User: The target is a type II toxin-antitoxin system RelE/ParE family toxin from Actinomycetes.

Target sequence: MSDQSYRIEVSGSAMRALSRLPEKMADAVLRFLDGPLTENPMRVTKPLGAELDSMRSGYVGIAYRVLVRIDEDKRVVQVMRIAHRADAYRPF

Starting nanobody, numbered sequentially along its chain: EVQLVESGGGLVQAGGSLRLFCAASGFTVSSVAMAWLRQAPGKRREWVALIFRSGSKIYADSVKDRFTISRDNAKNTVSLQMNSLKPEDTAIYFCARHDPPDDILWGQGTQVTVSS

Here is the predicted structure of the unmutated complex.
């Protein structure tokens, strides 16, 4: 098993969401992306079901979620959504 | 003391290139995530590019394939190579360090003006 870090890609909509977060929350999200998500995305995310069954959810604090797709072969994590938990799981 | 100082801004014609530099002191640029943001008059600050500790890089869609963020650990600097510049790229560009729980550290900014 490779122990190389994953590469992170962030969608345009997720980048815009990041820009609208309060400064402290934006920093917390970036720390999650730069650390745990890069190091072991499968360990720090939970699989989703139904209309979101291709994605996984990571938790940033109590209130925020990061929805991702993981390509294990290419070792890429695509960040598709950054949102408050109240809105995070609606269909795309 | 922790400081960030941006440089390299200026006036450039559309289609031209500029390279911005961010000199850091008081910490090592490779130990934290570093970013470039920009703010045009009357607009909100927006993320332009970020380089993670791991070396992963992310870019706003509007600058992808035209801008490259990089760091030079020997000089303790982060740079932004900006190619194929457009008038829409006109803004004050800021270097930032992201290391919660501390506040984001900002430089003073450097003006980039792209004339048509």
């Amino acid at each position: 098993m490779s122990d190389q870090s994953y590469r992170i890609e962030v969608s345009g909509s997720a980048m815009r969401a990041l820009s609208r977060l309060p400064e402290k929350m934006a920093d917390a999200v970036l720390r999650f992306l730069d650390g745990p998500l890069t190091e072991n995305p499968m360990r720090v995310t939970k699989p989703l079901g139904a209309e979101l069954d291709s994605m996984r959810s990571g938790y940033v604090g109590i209130a925020y979620r990061v929805l991702v797709r993981i390509d294990e072969d290419k070792r890429v994590v695509q960040v598709m959504r950054i949102a408050h938990r109240a809105d995070a799981y609606r269909p795309f | 003391e922790v400081q960030l100082v941006e440089s390299g801004g200026g006036l450039v014609q559309a289609g031209g290139s500029l390279r911005l530099f961010c000199a850091a002191s008081g910490f090592t640029v490779s130990s934290v995530a570093m970013a470039w943001l920009r703010q045009a008059p009357g607009k909100r600050r927006e993320w332009v590019a970020l380089i993670f500790r791991s070396g992963s890089k992310i870019y706003a869609d509007s600058v992808k394939d035209r801008f490259t963020i990089s760091r030079d650990n020997a000089k303790n600097t982060v740079s932004l190579q900006m190619n194929s510049l457009k008038p829409e790229d006109t803004a004050i560009y800021f270097c930032a360090r992201h290391d919660p729980p501390d506040d984001i550290l900002w430089g003073q900014g450097t003006q980039v003006t792209v004339s048509s």

Advisor: All structures here are modelled, and every effect on binding is a prediction rather than a measurement.

User: The first design combines L50G and R53G in the binder's CDR2. L50 rests against target L30, while R53 makes a salt bridge and a backbone hydrogen bond to target D34. Is the pair likely to hurt the interaction?

Advisor: Yes, it is predicted to hurt badly, so the starting nanobody remains the current lead. The variant has no reliable placement on the target. Glycine removes both side chains and may loosen the backbone, but the two mutations' effects cannot be separated.

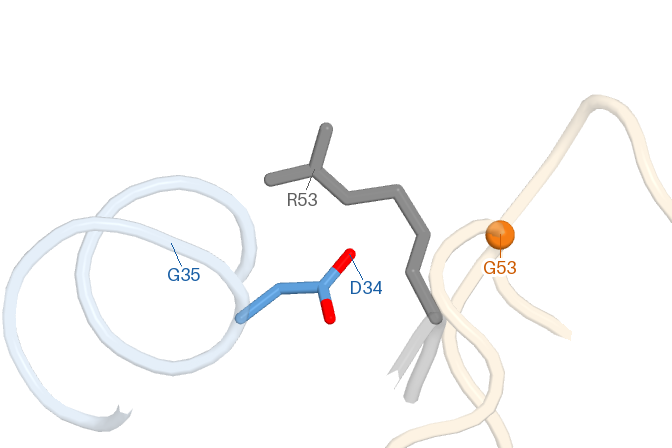
R53G near target D34 and G35, with the old side chain gray, the new residue orange and target residues blue. Here and below, any dashes link polar atoms that lie close in one sampled model; the text follows the consensus of the predictions, so the two can differ.

User: In CDR3, H98 hydrogen-bonds to target D27 and touches target L30. How is binding affected by H98I?

Advisor: Very positively, by prediction, and this design becomes the current lead. I98 lies against target D27, L30 and R31. Binder W47 gains a backbone hydrogen bond to target S19, and binder F52 and I58 reach target L30 and I8, respectively. Isoleucine may fit against this helix more easily than the histidine ring.

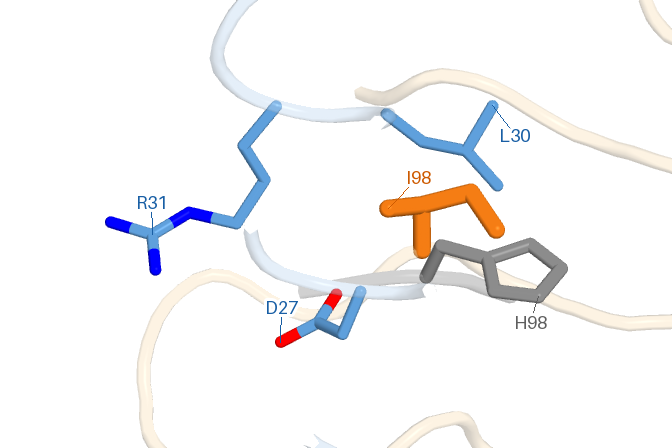
H98I beside target D27, L30 and R31.

User: With I98 in place, identify the impact of R53Y, which replaces the arginine paired with target D34.

Advisor: Predicted binding strength falls sharply, so R53 stays. Tyrosine keeps only the backbone hydrogen bond to D34. Among other shifts, binder A33 loses that aspartate and binder S56 loses its hydrogen bond to target I8. The missing salt bridge is the likely cause.

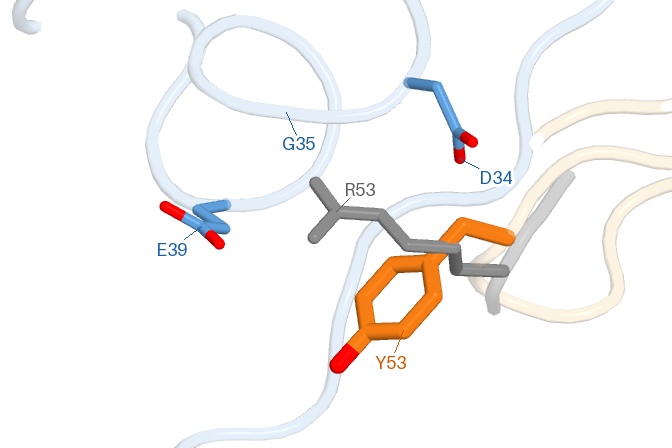
R53Y with target D34, G35 and E39.

User: S54 in CDR2 only grazes target S5, D34 and T38. If S54P were the only difference from the current lead, would binding remain the same?

Advisor: No, it is expected to drop steeply, and the mutation is discarded. No dependable bound arrangement emerges. Proline restricts the backbone and removes an amide hydrogen, which may distort the loop carrying binder R53.

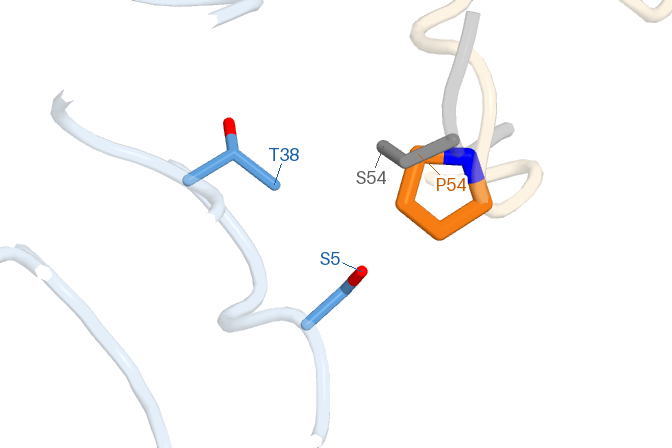
S54P near target S5 and T38.

User: R53N puts a small polar side chain in place of the binder's salt bridge to target D34. Is that a gain, a loss or neutral?

Advisor: A large predicted loss, leaving the current lead unchanged. The backbone hydrogen bond survives, but the salt bridge and packing against D34 disappear, as does binder D99's backbone bond to target D27. Polarity apparently cannot replace arginine's charge and reach.

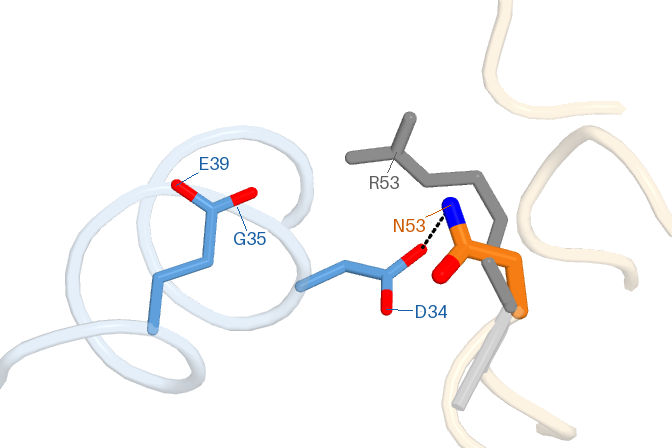
R53N alongside target D34, G35 and E39.

User: Binder R53 also lies snugly against target D34. Is the hydrophobic replacement R53L likely to hurt?

Advisor: Yes, severely in the predictions, so arginine is retained. Leucine too keeps only the backbone hydrogen bond. Aromatic, polar and aliphatic replacements all fare poorly, suggesting that the charge pair matters.

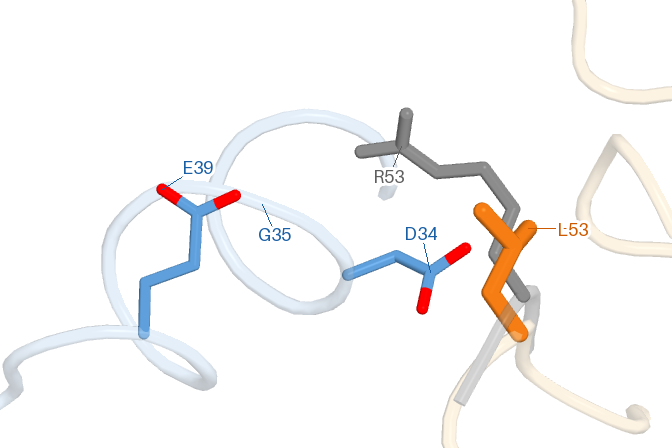
R53L and target D34, G35 and E39.

User: Binder K57 brushes target I8, and binder I98 contacts target D27, L30 and R31. How is binding affected by K57N with I98D?

Advisor: Very negatively, as modelled, and neither is kept. N57 has no lasting contact. D98 forms a salt bridge with target R31 but sits close to the negative target D27. Repulsion may outweigh the new attraction, though K57N could contribute.

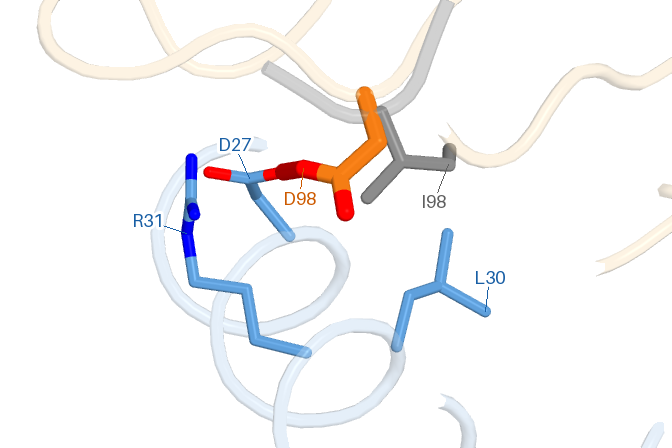
I98D among target D27, L30 and R31.

User: Identify the impact of I98V, which shortens the side chain touching those same three target residues.

Advisor: Computed binding strength is essentially unaffected, and the current lead keeps I98. Valine touches only target L30, so isoleucine's extra reach to D27 and R31 seems dispensable.

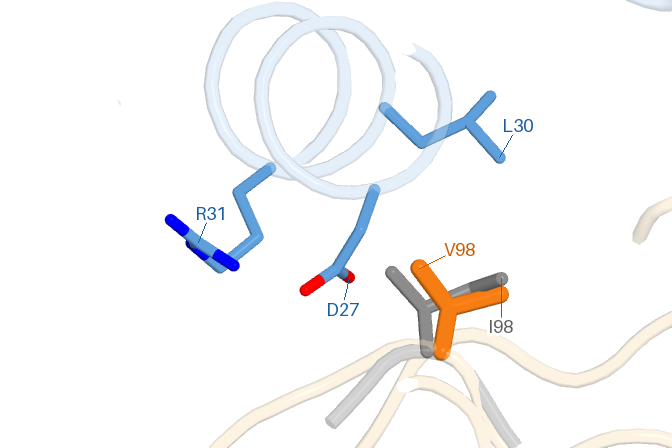
I98V facing target D27, L30 and R31.

User: L50 in CDR2 now sits against target M15 and L30. With L50D as the only change, would binding remain the same?

Advisor: No, it is predicted to weaken greatly, so L50 stays. The variant cannot be placed on the target with any certainty. Burying a charged aspartate against two hydrophobic side chains is probably too costly.

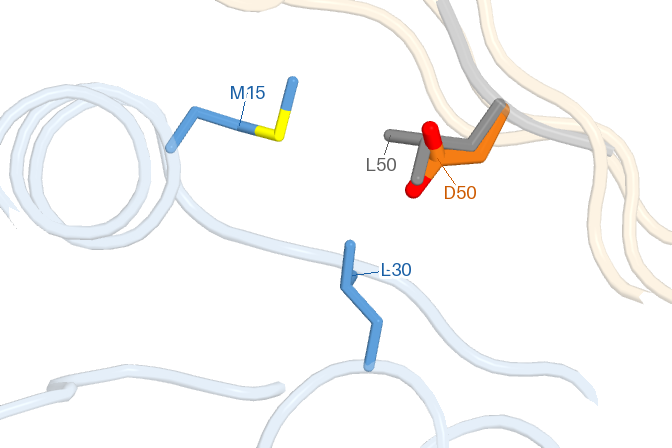
L50D near target M15 and L30, with the variant laid onto the earlier design's pose.

User: I104 in CDR3 leans on target D27. Label I104N as gain, loss or neutral.

Advisor: A large computed loss, so I104 is kept. Asparagine hydrogen-bonds to D27, but binder A33, I98 and D99 lose contacts with target D34, R31 and D27, respectively. Isoleucine's packing may position CDR3 in a way the hydrogen bond cannot.

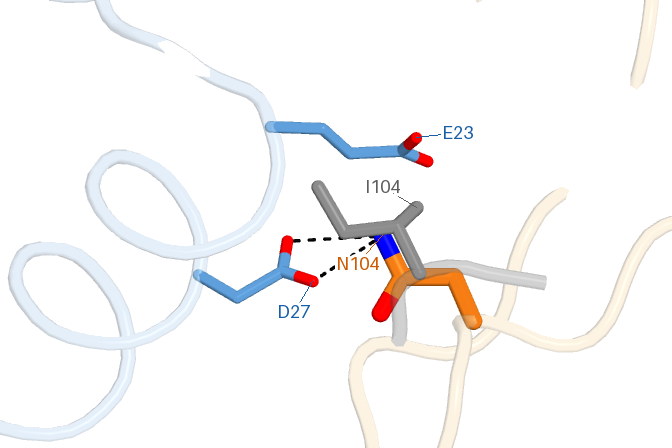
I104N near target E23 and D27.

User: In CDR3, P100 lightly touches target R31, and D103 skims target K24. Is P100Q with D103E likely to hurt the interaction?

Advisor: Yes, it is predicted to hurt, and both are dropped. Q100 still only grazes R31, E103 brushes target D27, and binder I98 loses contact with R31. Removing proline may relax the loop, but these faint contacts do not identify a cause.

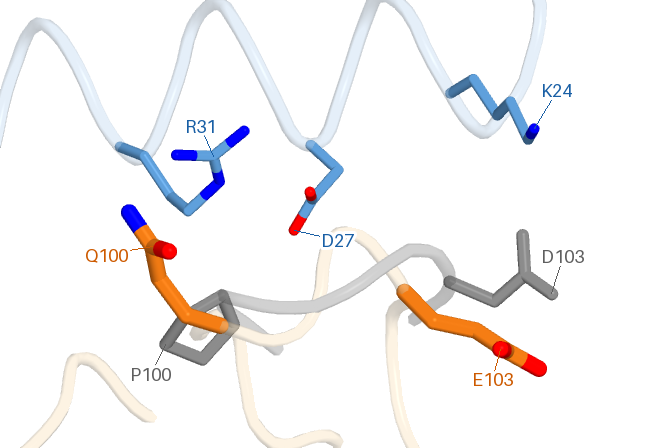
P100Q and D103E with target K24, D27 and R31.

User: F52 in CDR2 nestles against target I8, L30, L33 and D34. How is binding affected by F52L?

Advisor: Positively, as modelled, and it joins H98I in the current lead. Leucine keeps target I8 and D34. Binder R53 adds a hydrogen bond to D34's backbone, binder S56 settles against I8, and binder D61 forms a salt bridge with target R16, although CDR3 loses some contacts. The smaller side chain may let the nanobody seat itself more favorably.

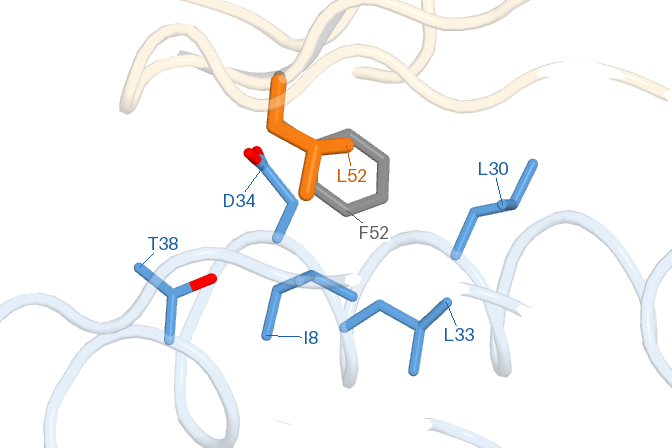
F52L amid target I8, L30, L33, D34 and T38.

User: Binder I98 now touches only target L30. Identify the impact of I98N.

Advisor: Predicted binding strength hardly changes, so I98 remains. Asparagine keeps the L30 contact and hydrogen-bonds to target D27's side chain and backbone. Those bonds may offset its polarity, suggesting that a compact, uncharged residue matters more here than a hydrophobic one.

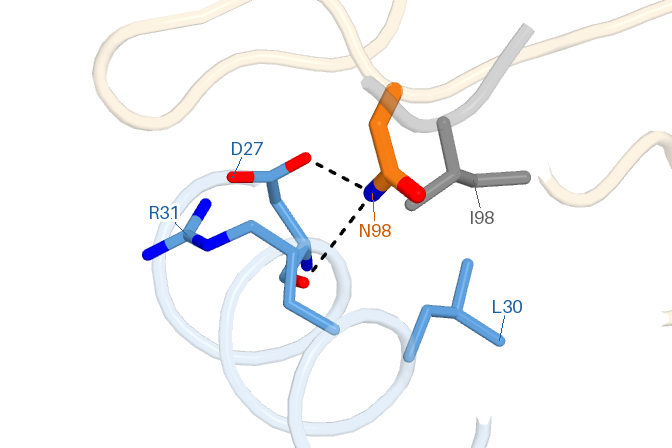
I98N beside target D27, L30 and R31.

User: Binder L50 still rests on target M15 and L30. If L50M were the sole change, would binding remain the same?

Advisor: No, modelled binding decreases sharply, and L50 is kept. Methionine touches the same residues, while binder W47 loses target A26 and binder S56 loses its packing against target I8. The contacts do not readily explain so large a drop, though leucine's branched shape may fit better.

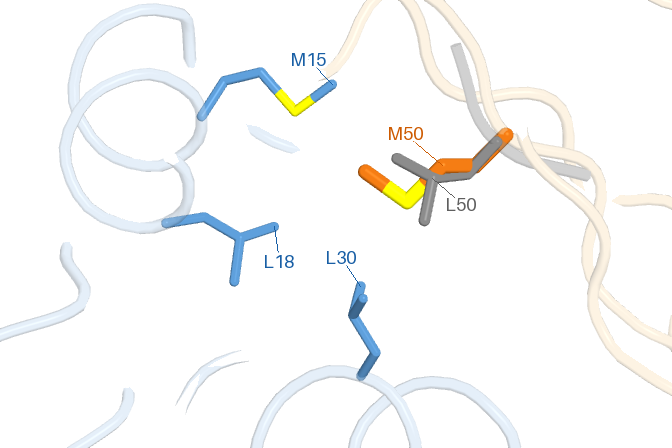
L50M against target M15, L18 and L30.

User: D99 in CDR3 makes only glancing contact with target R31. Is D99N a gain, a loss or neutral?

Advisor: It is expected to be about neutral, and the current lead stands. N99 has no persistent target contact, so the charge here probably contributes little.

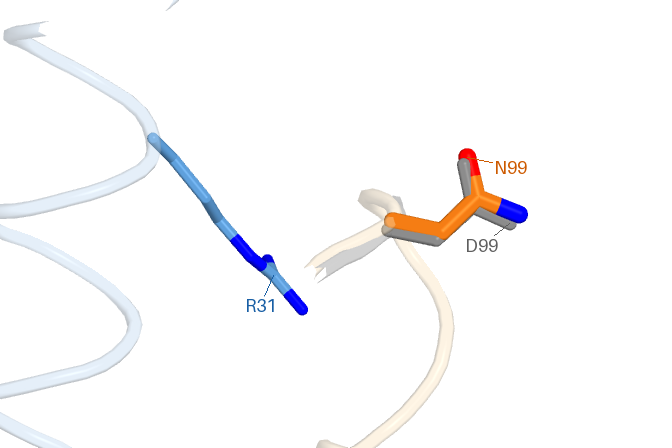
D99N near target R31.

User: Binder I98 touches target L30, and binder I104 lies against target E23 and D27. Is I98E with I104L likely to hurt?

Advisor: Yes, computed binding weakens, so both isoleucines stay. E98 contacts target L30 and R31 but approaches the like-charged target D34, and L104 keeps only D27. New contacts elsewhere, including a salt bridge from binder R45 to target E23, apparently do not compensate. Repulsion is again plausible, but neither mutation is tested alone.

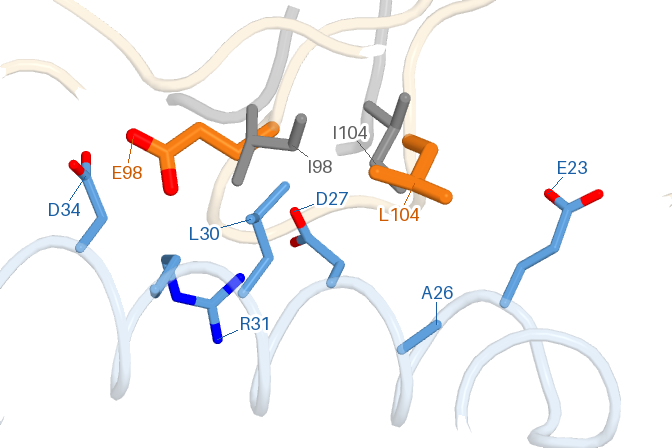
I98E and I104L with target E23, A26, D27, L30, R31 and D34.

User: Binder S54 now skims target Y6 and T38, and binder P101 grazes target R31. How is binding affected by S54N with P101D?

Advisor: Positively, by prediction, and both enter the current lead. N54 rests against target S5 and hydrogen-bonds to it and to the backbone of target Y6. D101 makes no stable contact, but binder P100 gains a backbone hydrogen bond to target R31. Either mutation, or both, could be responsible.

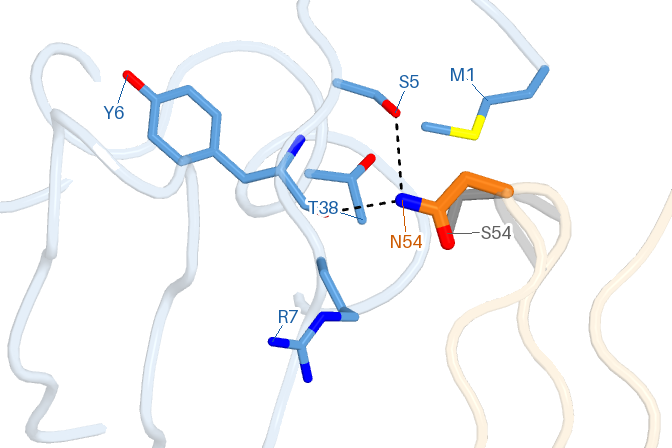
S54N near target M1, S5, Y6, R7 and T38.

User: Which design is best overall, and what does this target want from a binder?

Advisor: The best carries F52L, S54N, H98I and P101D. It is predicted to bind far better than the start, with a confidently modelled interface.

Final sequence: EVQLVESGGGLVQAGGSLRLFCAASGFTVSSVAMAWLRQAPGKRREWVALILRNGSKIYADSVKDRFTISRDNAKNTVSLQMNSLKPEDTAIYFCARIDPDDDILWGQGTQVTVSS

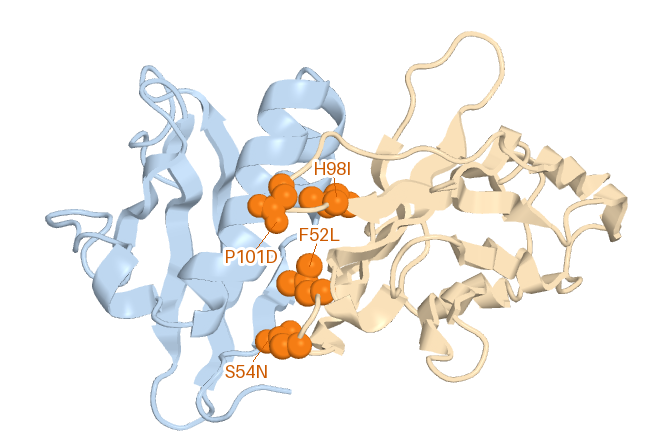
The final complex, with the target pale blue, the binder pale orange and side chains that differ from the start as orange spheres.

The predictions favor a hydrophobic surface formed by binder W47, L50, L52 and I58, covering target I8, V10, M15, L18 and L30. Shape appears to matter, since leucine outperforms methionine at 50 and phenylalanine at 52. Beside this patch, they strongly favor binder R53 paired with target D34.

In CDR3, they favor a compact, uncharged residue at 98, whether isoleucine, valine or asparagine, and isoleucine at 104. Binder N54 adds hydrogen bonds near the target's N-terminus, though its benefit is seen only together with D101.

They argue against replacing binder R53, putting proline at 54 or asparagine at 104, and placing aspartate at 50. Less certainly, because the evidence comes from paired mutations, they also disfavor an acidic residue at 98, close to target D27 and D34.